# Side-chain choices for a minibinder against an MmcQ/YjbR family protein

How do you cover an exposed tryptophan and nearby leucines while also accommodating the charged side chains around them? That is the problem posed by this mostly helical site on an MmcQ/YjbR family DNA-binding protein from Pseudomonadota.

Target sequence: MTFDEVRQIALAWRGVEDGTSYGTPALKVKGKLLARLREDGDTLVVKGVGPDERVWLIESAPDVYYVTDHYVGWPIVLVRLSAAHPDAVKNLLLREWRAIVPAKWRDDAARGAN

Starting 64-residue binder: MKVGVKVLEKGGYVLFLDKKKNKYRAFRKDKDEKGEEVYVYLHFIPASEVDSPEDALERAIAAQ

Structure prediction before any mutation:
């Protein structure tokens, strides 16, 4: 998949906006980083993934997921978008979106949002 | 997978138990462009919130 496809998925969620982070494209919600594209144009920086869960992801799909020394101490996994399945990326970003936004945003019936 | 035990494989899905975190982790089996098997991460489900591995997998599929 591409970052344009990531954008298409995540911009459907309430409050998600295009932005930049460290000079590259990013997605933000309520001023907080949801995800950003690295300078290589293919690697997505994904938050909300602790060290133990990151090991599961890397073992499950080592061609897709990795981490570098810069990120190892942070709750982050790196995702090679060219090798990634859209549903896996959607699930990780949706979980982080839910962690950022108020509980009332997560109830579509109460918000009337789409 | 070295990090946990496969506890269910059904309908193109696979479920592992992460004993360290007491969570089920659900994957869909799929193929890449070369036809090689890949695991697509779906969801985790705390083992305390479900009655069985089958219940955990059903919830993970429904959360798609």
């Amino acid at each position: 998949m591409t970052f344009d496809e990531v954008r298409q998925i995540a911009l459907a969620w309430r409050g998600v906006e295009d932005g930049t982070s460290y000079g590259t494209p990013a997605l933000k919600v309520k001023g907080k980083l949801l995800a950003r594209l690295r300078e290589d144009g293919d690697t997505l920086v994904v938050k909300g993934v602790g060290p133990d869960e990151r090991v599961w992801l890397i073992e499950s799909a080592p061609d897709v997921y990795y981490v570098t020394d810069h990120y190892v101490g942070w709750p982050i996994v790196l995702v090679r978008l060219s090798a990634a399945h859209p549903d896996a990326v959607k699930n990780l970003l949706l979980r982080e979106w839910r962690a950022i936004v108020p509980a009332k945003w997560r109830d579509d019936a109460a918000r009337g949002a789409n | 997978m070295k990090v946990g035990v496969k506890v269910l494989e059904k309908g193109g899905y696979v479920l592992f138990l992460d004993k360290k975190k007491n969570k089920y982790r659900a994957f869909r089996k799929d193929k890449d462009e070369k036809g090689e098997e890949v695991y697509v991460y779906l969801h985790f489900i705390p083992a305390s919130e479900v009655d069985s591995p089958e219940d955990a997998l059903e919830r993970a599929i429904a959360a798609q």

All structures and outcomes here are computed, with no assay behind them. Each candidate is built on the current lead, initially the starting binder, and compared with it.

## Candidate 1: R25L

Predicted binding by the R25L variant trails that of the current lead. On strand 3, binder R25 lies against target E53 and W56 and forms a salt bridge with E53. With leucine, the binder cannot be placed reliably. A short, branched side chain may cover this patch poorly.

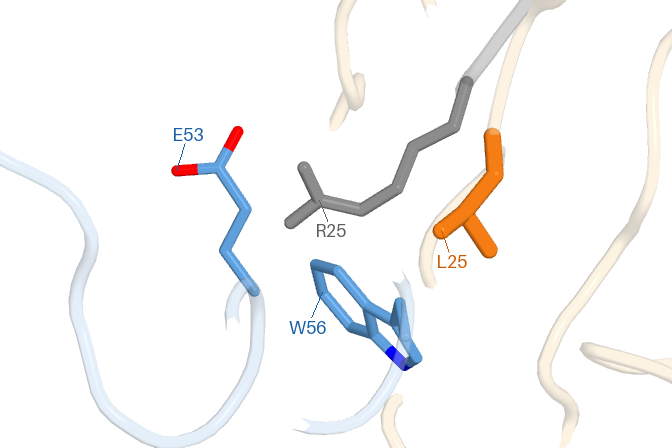
R25L beside target E53 and W56, with the old side chain gray, the new one orange and target residues blue. Throughout, dashed lines are the polar contacts of just the one model drawn; the text counts only contacts that most of the models share.

## Candidate 2: E36K

With E36K, binding is expected to increase, and this becomes the current lead. Neither side chain at this strand 4 position touches the target consistently, and binder Y39 loses its contact with target S60. The contacts don't explain the gain, though added positive charge might suit the site's acidic residues at a distance.

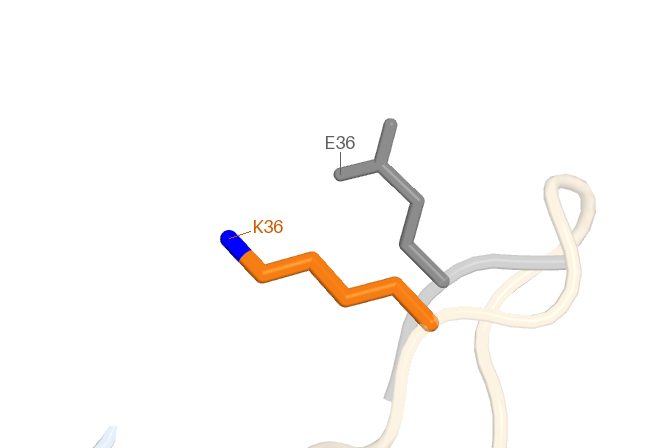
E36K, with no target residue near enough to draw.

## Candidate 3: K21Y

Think of K21Y as a large downgrade to predicted binding. Binder K21 reaches from a loop to form a salt bridge with target D52, whereas the tyrosine variant has no dependable binding mode. Possibly a bulky ring fits badly beside that aspartate.

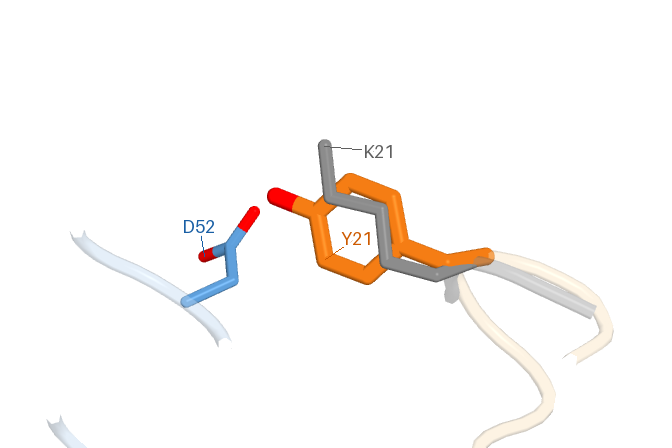
K21Y overlaid on the earlier pose, near target D52.

## Candidate 4: V3I

The computed effect of V3I on binding is a large reduction. Binder V3, in the N-terminal loop, rests on target W56 and E59, and its backbone hydrogen-bonds to E59. Isoleucine keeps the packing and reaches target V55, but loses the hydrogen bond. Elsewhere, binder H43 gains target R95 while binder K20 releases target D52. The extra methyl group may push the loop out of position.

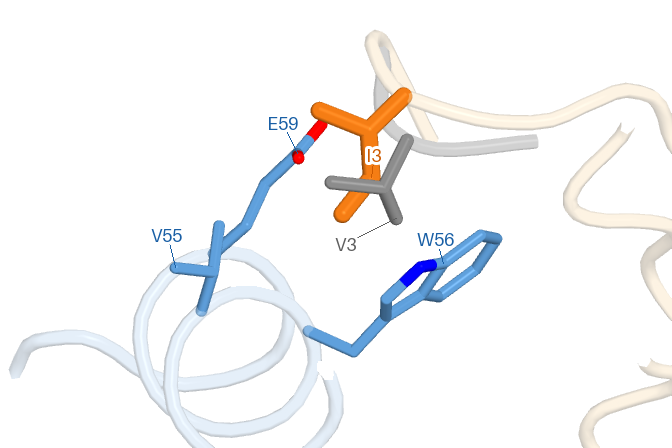
V3I with target V55, W56 and E59.

## Candidate 5: Y41H

Predicted affinity after Y41H stands far below that of the current lead. Binder Y41, on strand 4, packs against target E53, L57 and L92, hydrogen-bonds to E53 and makes a backbone hydrogen bond with N91. Histidine leaves the complex uncertain, plausibly because its smaller, more polar ring cannot both cover the leucines and reach the glutamate.

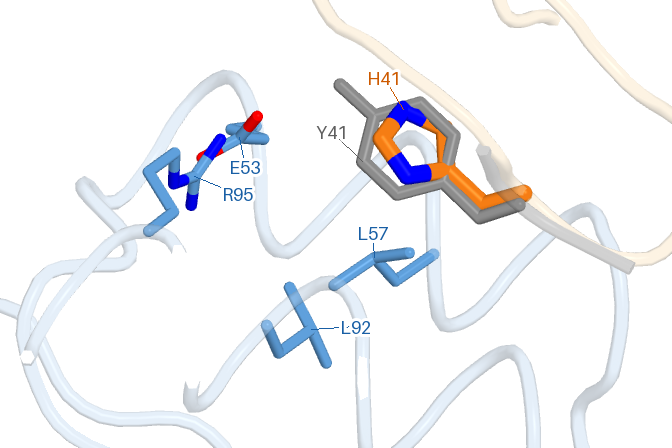
Y41H overlaid on the earlier pose, among target E53, L57, L92 and R95.

## Candidate 6: V3G

Were the binder to take on V3G, the predicted result would be a severe loss of binding. Glycine removes the side chain that meets target W56 and E59, and no convincing complex emerges. It probably also loosens the loop. Together with V3I, this suggests a narrow size preference.

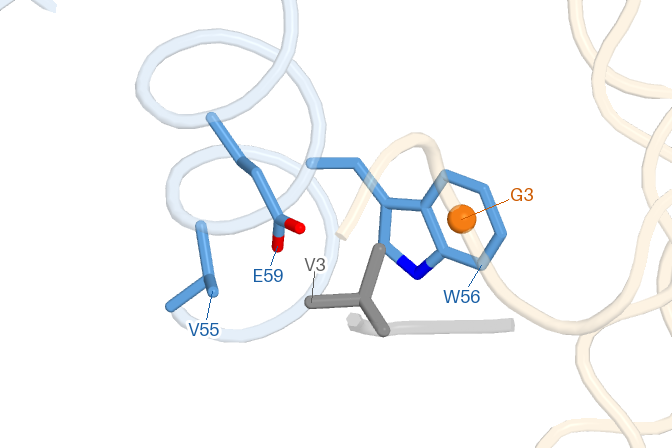
V3G overlaid on the earlier pose, near target V55, W56 and E59.

## Candidate 7: R25Y

Modelled binding by the R25Y variant surpasses that of the current lead, so it is kept alongside E36K. Tyrosine still contacts target E53 and W56, without the salt bridge. Binder H43 gains a hydrogen bond to target R95, binder F44 meets E53, and binder K20 loses its pairing with target D52.

Arginine and tyrosine both offer a flat group with long reach, which leucine lacks, so shape may matter more than charge here. The H43 and K20 shifts also accompany V3I, so they alone are unlikely to explain the gain.

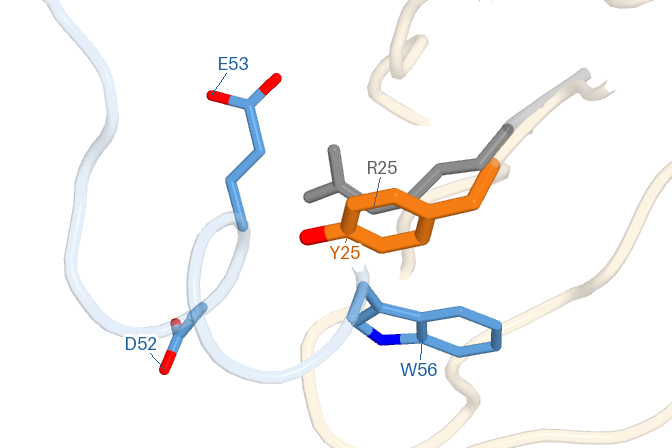
R25Y with target D52, E53 and W56.

## Candidate 8: M1K

With M1K, binding is expected to fall sharply. Binder M1 lies across target W56, E59 and S60, but lysine only grazes the latter two. The backbone hydrogen bonds from binder K2 and V3 to E59 disappear, as does the bond from binder D18 to W56. Binder K23 gains a salt bridge with target D52, while binder D30 approaches the similarly charged target D87. Methionine's nonpolar cover on the tryptophan seems to steady this whole region.

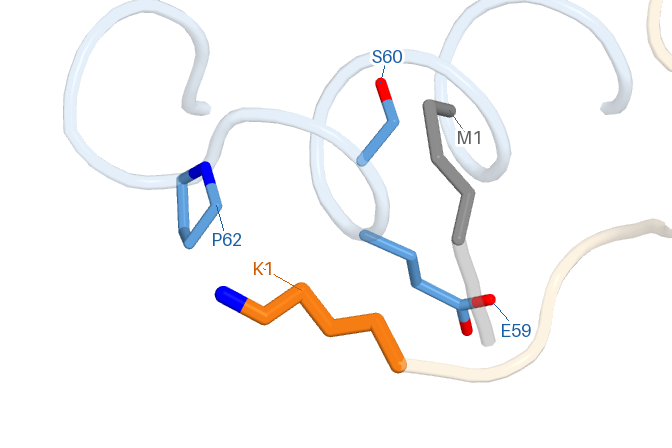
M1K near target E59, S60 and P62, with the old binder overlaid on the new pose.

## Candidate 9: K21R/R28M/A63E

Think of K21R/R28M/A63E as a predicted downgrade to binding. Binder R21 preserves the salt bridge to target D52. On the binder's helix, E63 keeps a backbone hydrogen bond to target R98 and adds a salt bridge. On strand 3, R28M gives up the ion pair with target D87 and only brushes H85 and D87, and binder V40 also loses D87. Those losses may outweigh the gain, but no mutation is tested alone.

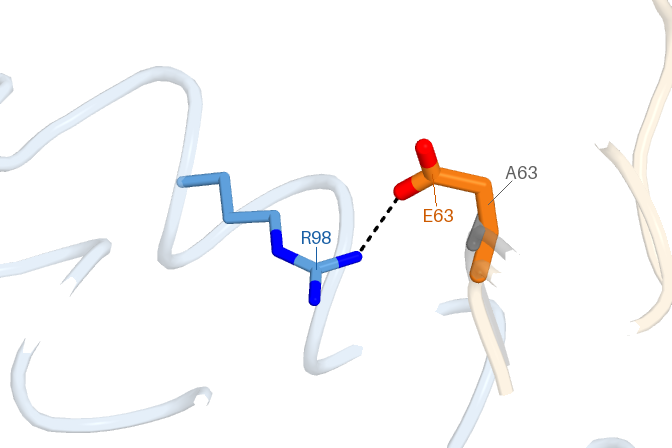
A63E with target R98.

## Candidate 10: D30A

The computed effect of D30A on binding is roughly neutral, and the current lead stays. Binder D30, on strand 3, hydrogen-bonds to target H85, which alanine hardly reaches. That bond apparently contributes little, as is common when water can replace a polar partner.

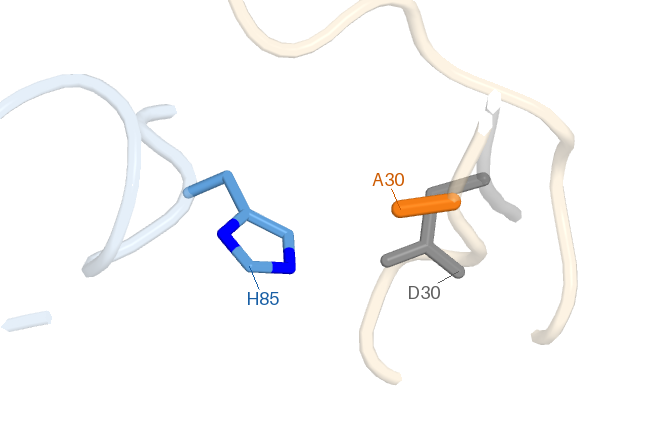
D30A with target H85.

## Candidate 11: Y41R

Predicted affinity after Y41R stands far below that of the current lead. No reliable arrangement replaces tyrosine's contacts with target E53, L57, N91 and L92. Arginine could in principle pair with E53, but its charge is probably unwelcome against the leucines.

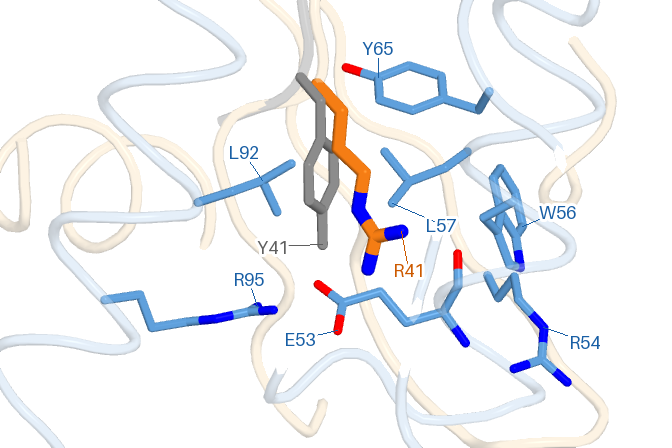
Y41R overlaid on the earlier pose, among target residues including E53, L57 and L92.

## Candidate 12: D18M

Were the binder to take on D18M, a large loss of binding would be expected. On strand 2, binder D18 touches target W56 and hydrogen-bonds to it. With methionine, the binder's placement becomes uncertain. A carboxylate is a good acceptor for the indole NH, and the longer, nonpolar side chain is likely a poor substitute.

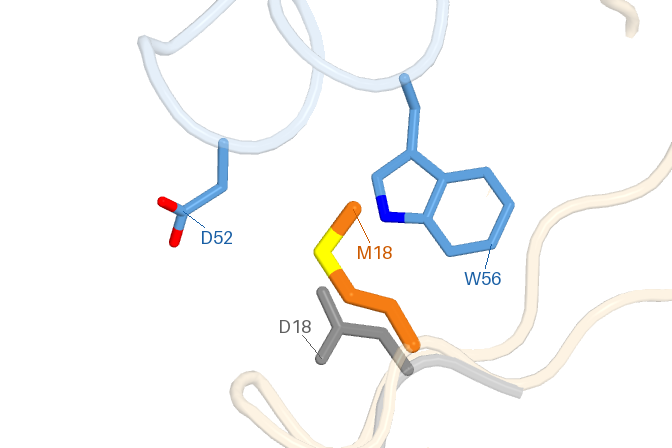
D18M overlaid on the earlier pose, near target D52 and W56.

## Candidate 13: K21T

Predicted binding by the K21T variant exceeds that of the current lead, and the mutation is carried forward. Threonine stays against target D52 but gives up lysine's salt bridge. Given the tyrosine result, this loop may favor a compact residue over a charged or bulky one, though the contacts alone don't show why.

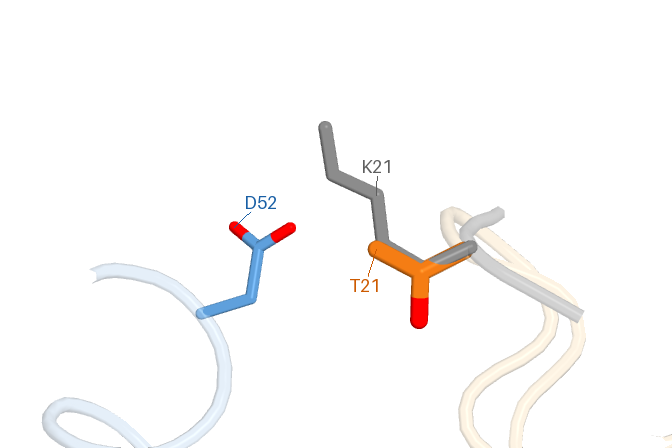
K21T with target D52.

## Candidate 14: F27Y/Y41R/L42S

With F27Y/Y41R/L42S, binding is expected to drop steeply. Beforehand, binder F27 on strand 3 sits against target W56 and S60, binder Y41 spans target E53 and the leucines, and binder L42 skims target N91. Afterward, there is no trustworthy complex to inspect. Y41R is very damaging alone and could account for this, so the other mutations cannot be judged.

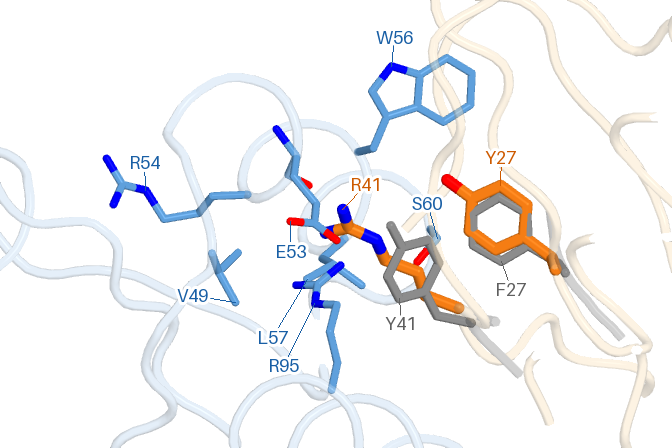
Y41R and F27Y overlaid on the earlier pose, among target residues including E53, W56, L57 and S60.

## Candidate 15: M1N

Think of M1N as a downgrade to modelled binding. Asparagine loses methionine's contact with target W56 and only lightly touches E59 and S60, while binder K2 loses its backbone hydrogen bond to E59. As with lysine, a polar side chain seems unable to hold the N-terminus in place.

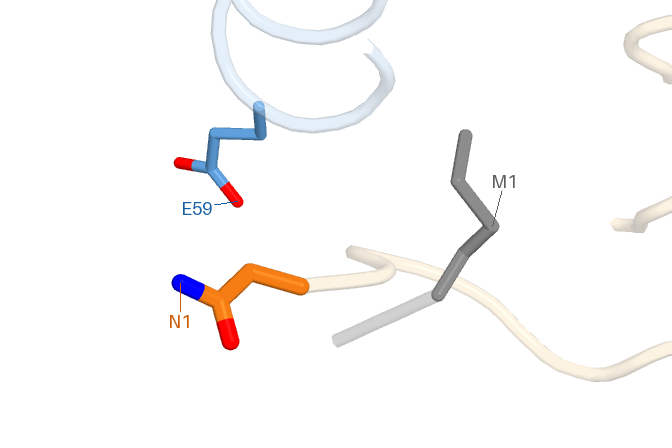
M1N near target E59, with the old binder overlaid on the new pose.

## Candidate 16: G12N/E33K/H43D

The predicted effect of G12N/E33K/H43D on binding is an improvement, and all three are kept. Binder loop positions 12 and 33 make no lasting target contact before or after. On strand 4, H43D trades a hydrogen bond and packing with target R95 for a salt bridge, at the price of sitting near the negative target E53. The ion pair is a plausible contributor, but its effect is not isolated.

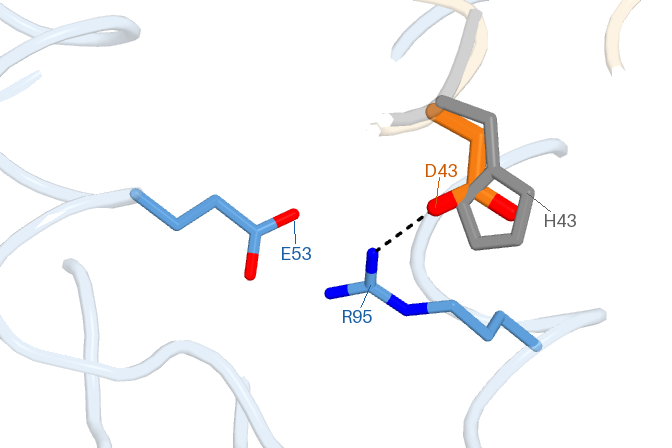
H43D with target E53 and R95.

## What this target wants from a binder

The best design carries G12N/K21T/R25Y/E33K/E36K/H43D. Its predicted binding is far better than that of the start, and its interface is modelled with confidence.

Final sequence: MKVGVKVLEKGNYVLFLDKKTNKYYAFRKDKDKKGKEVYVYLDFIPASEVDSPEDALERAIAAQ

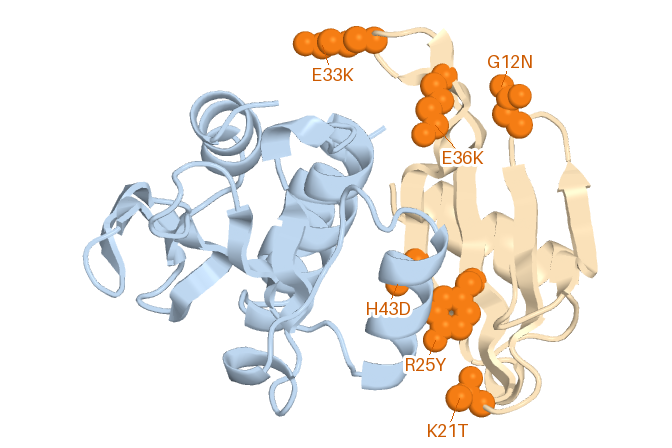
The final complex, with the target pale blue, the binder pale orange and side chains that differ from the start as orange spheres.

The predictions favor surrounding target W56 with nonpolar and aromatic side chains, here binder M1, V3, F16, Y25 and F27, plus a hydrogen-bond acceptor at binder position 18. They also favor tyrosine at binder position 41, where one residue meets both target E53 and the L57/L92 patch.

Around these anchors, the preferred binder has a compact T21 against target D52, R28 paired with target D87 and D43 paired with target R95, although the last two positions are only varied in combination. Lysine at binder position 36 helps without steady contact.

On the binder, the predictions argue against polar replacements for M1, glycine or isoleucine at 3, methionine at 18, tyrosine at 21, leucine at 25, and histidine or arginine at 41. They do not favor keeping every salt bridge: at positions 21 and 25, a suitable neutral side chain outranks the charged one.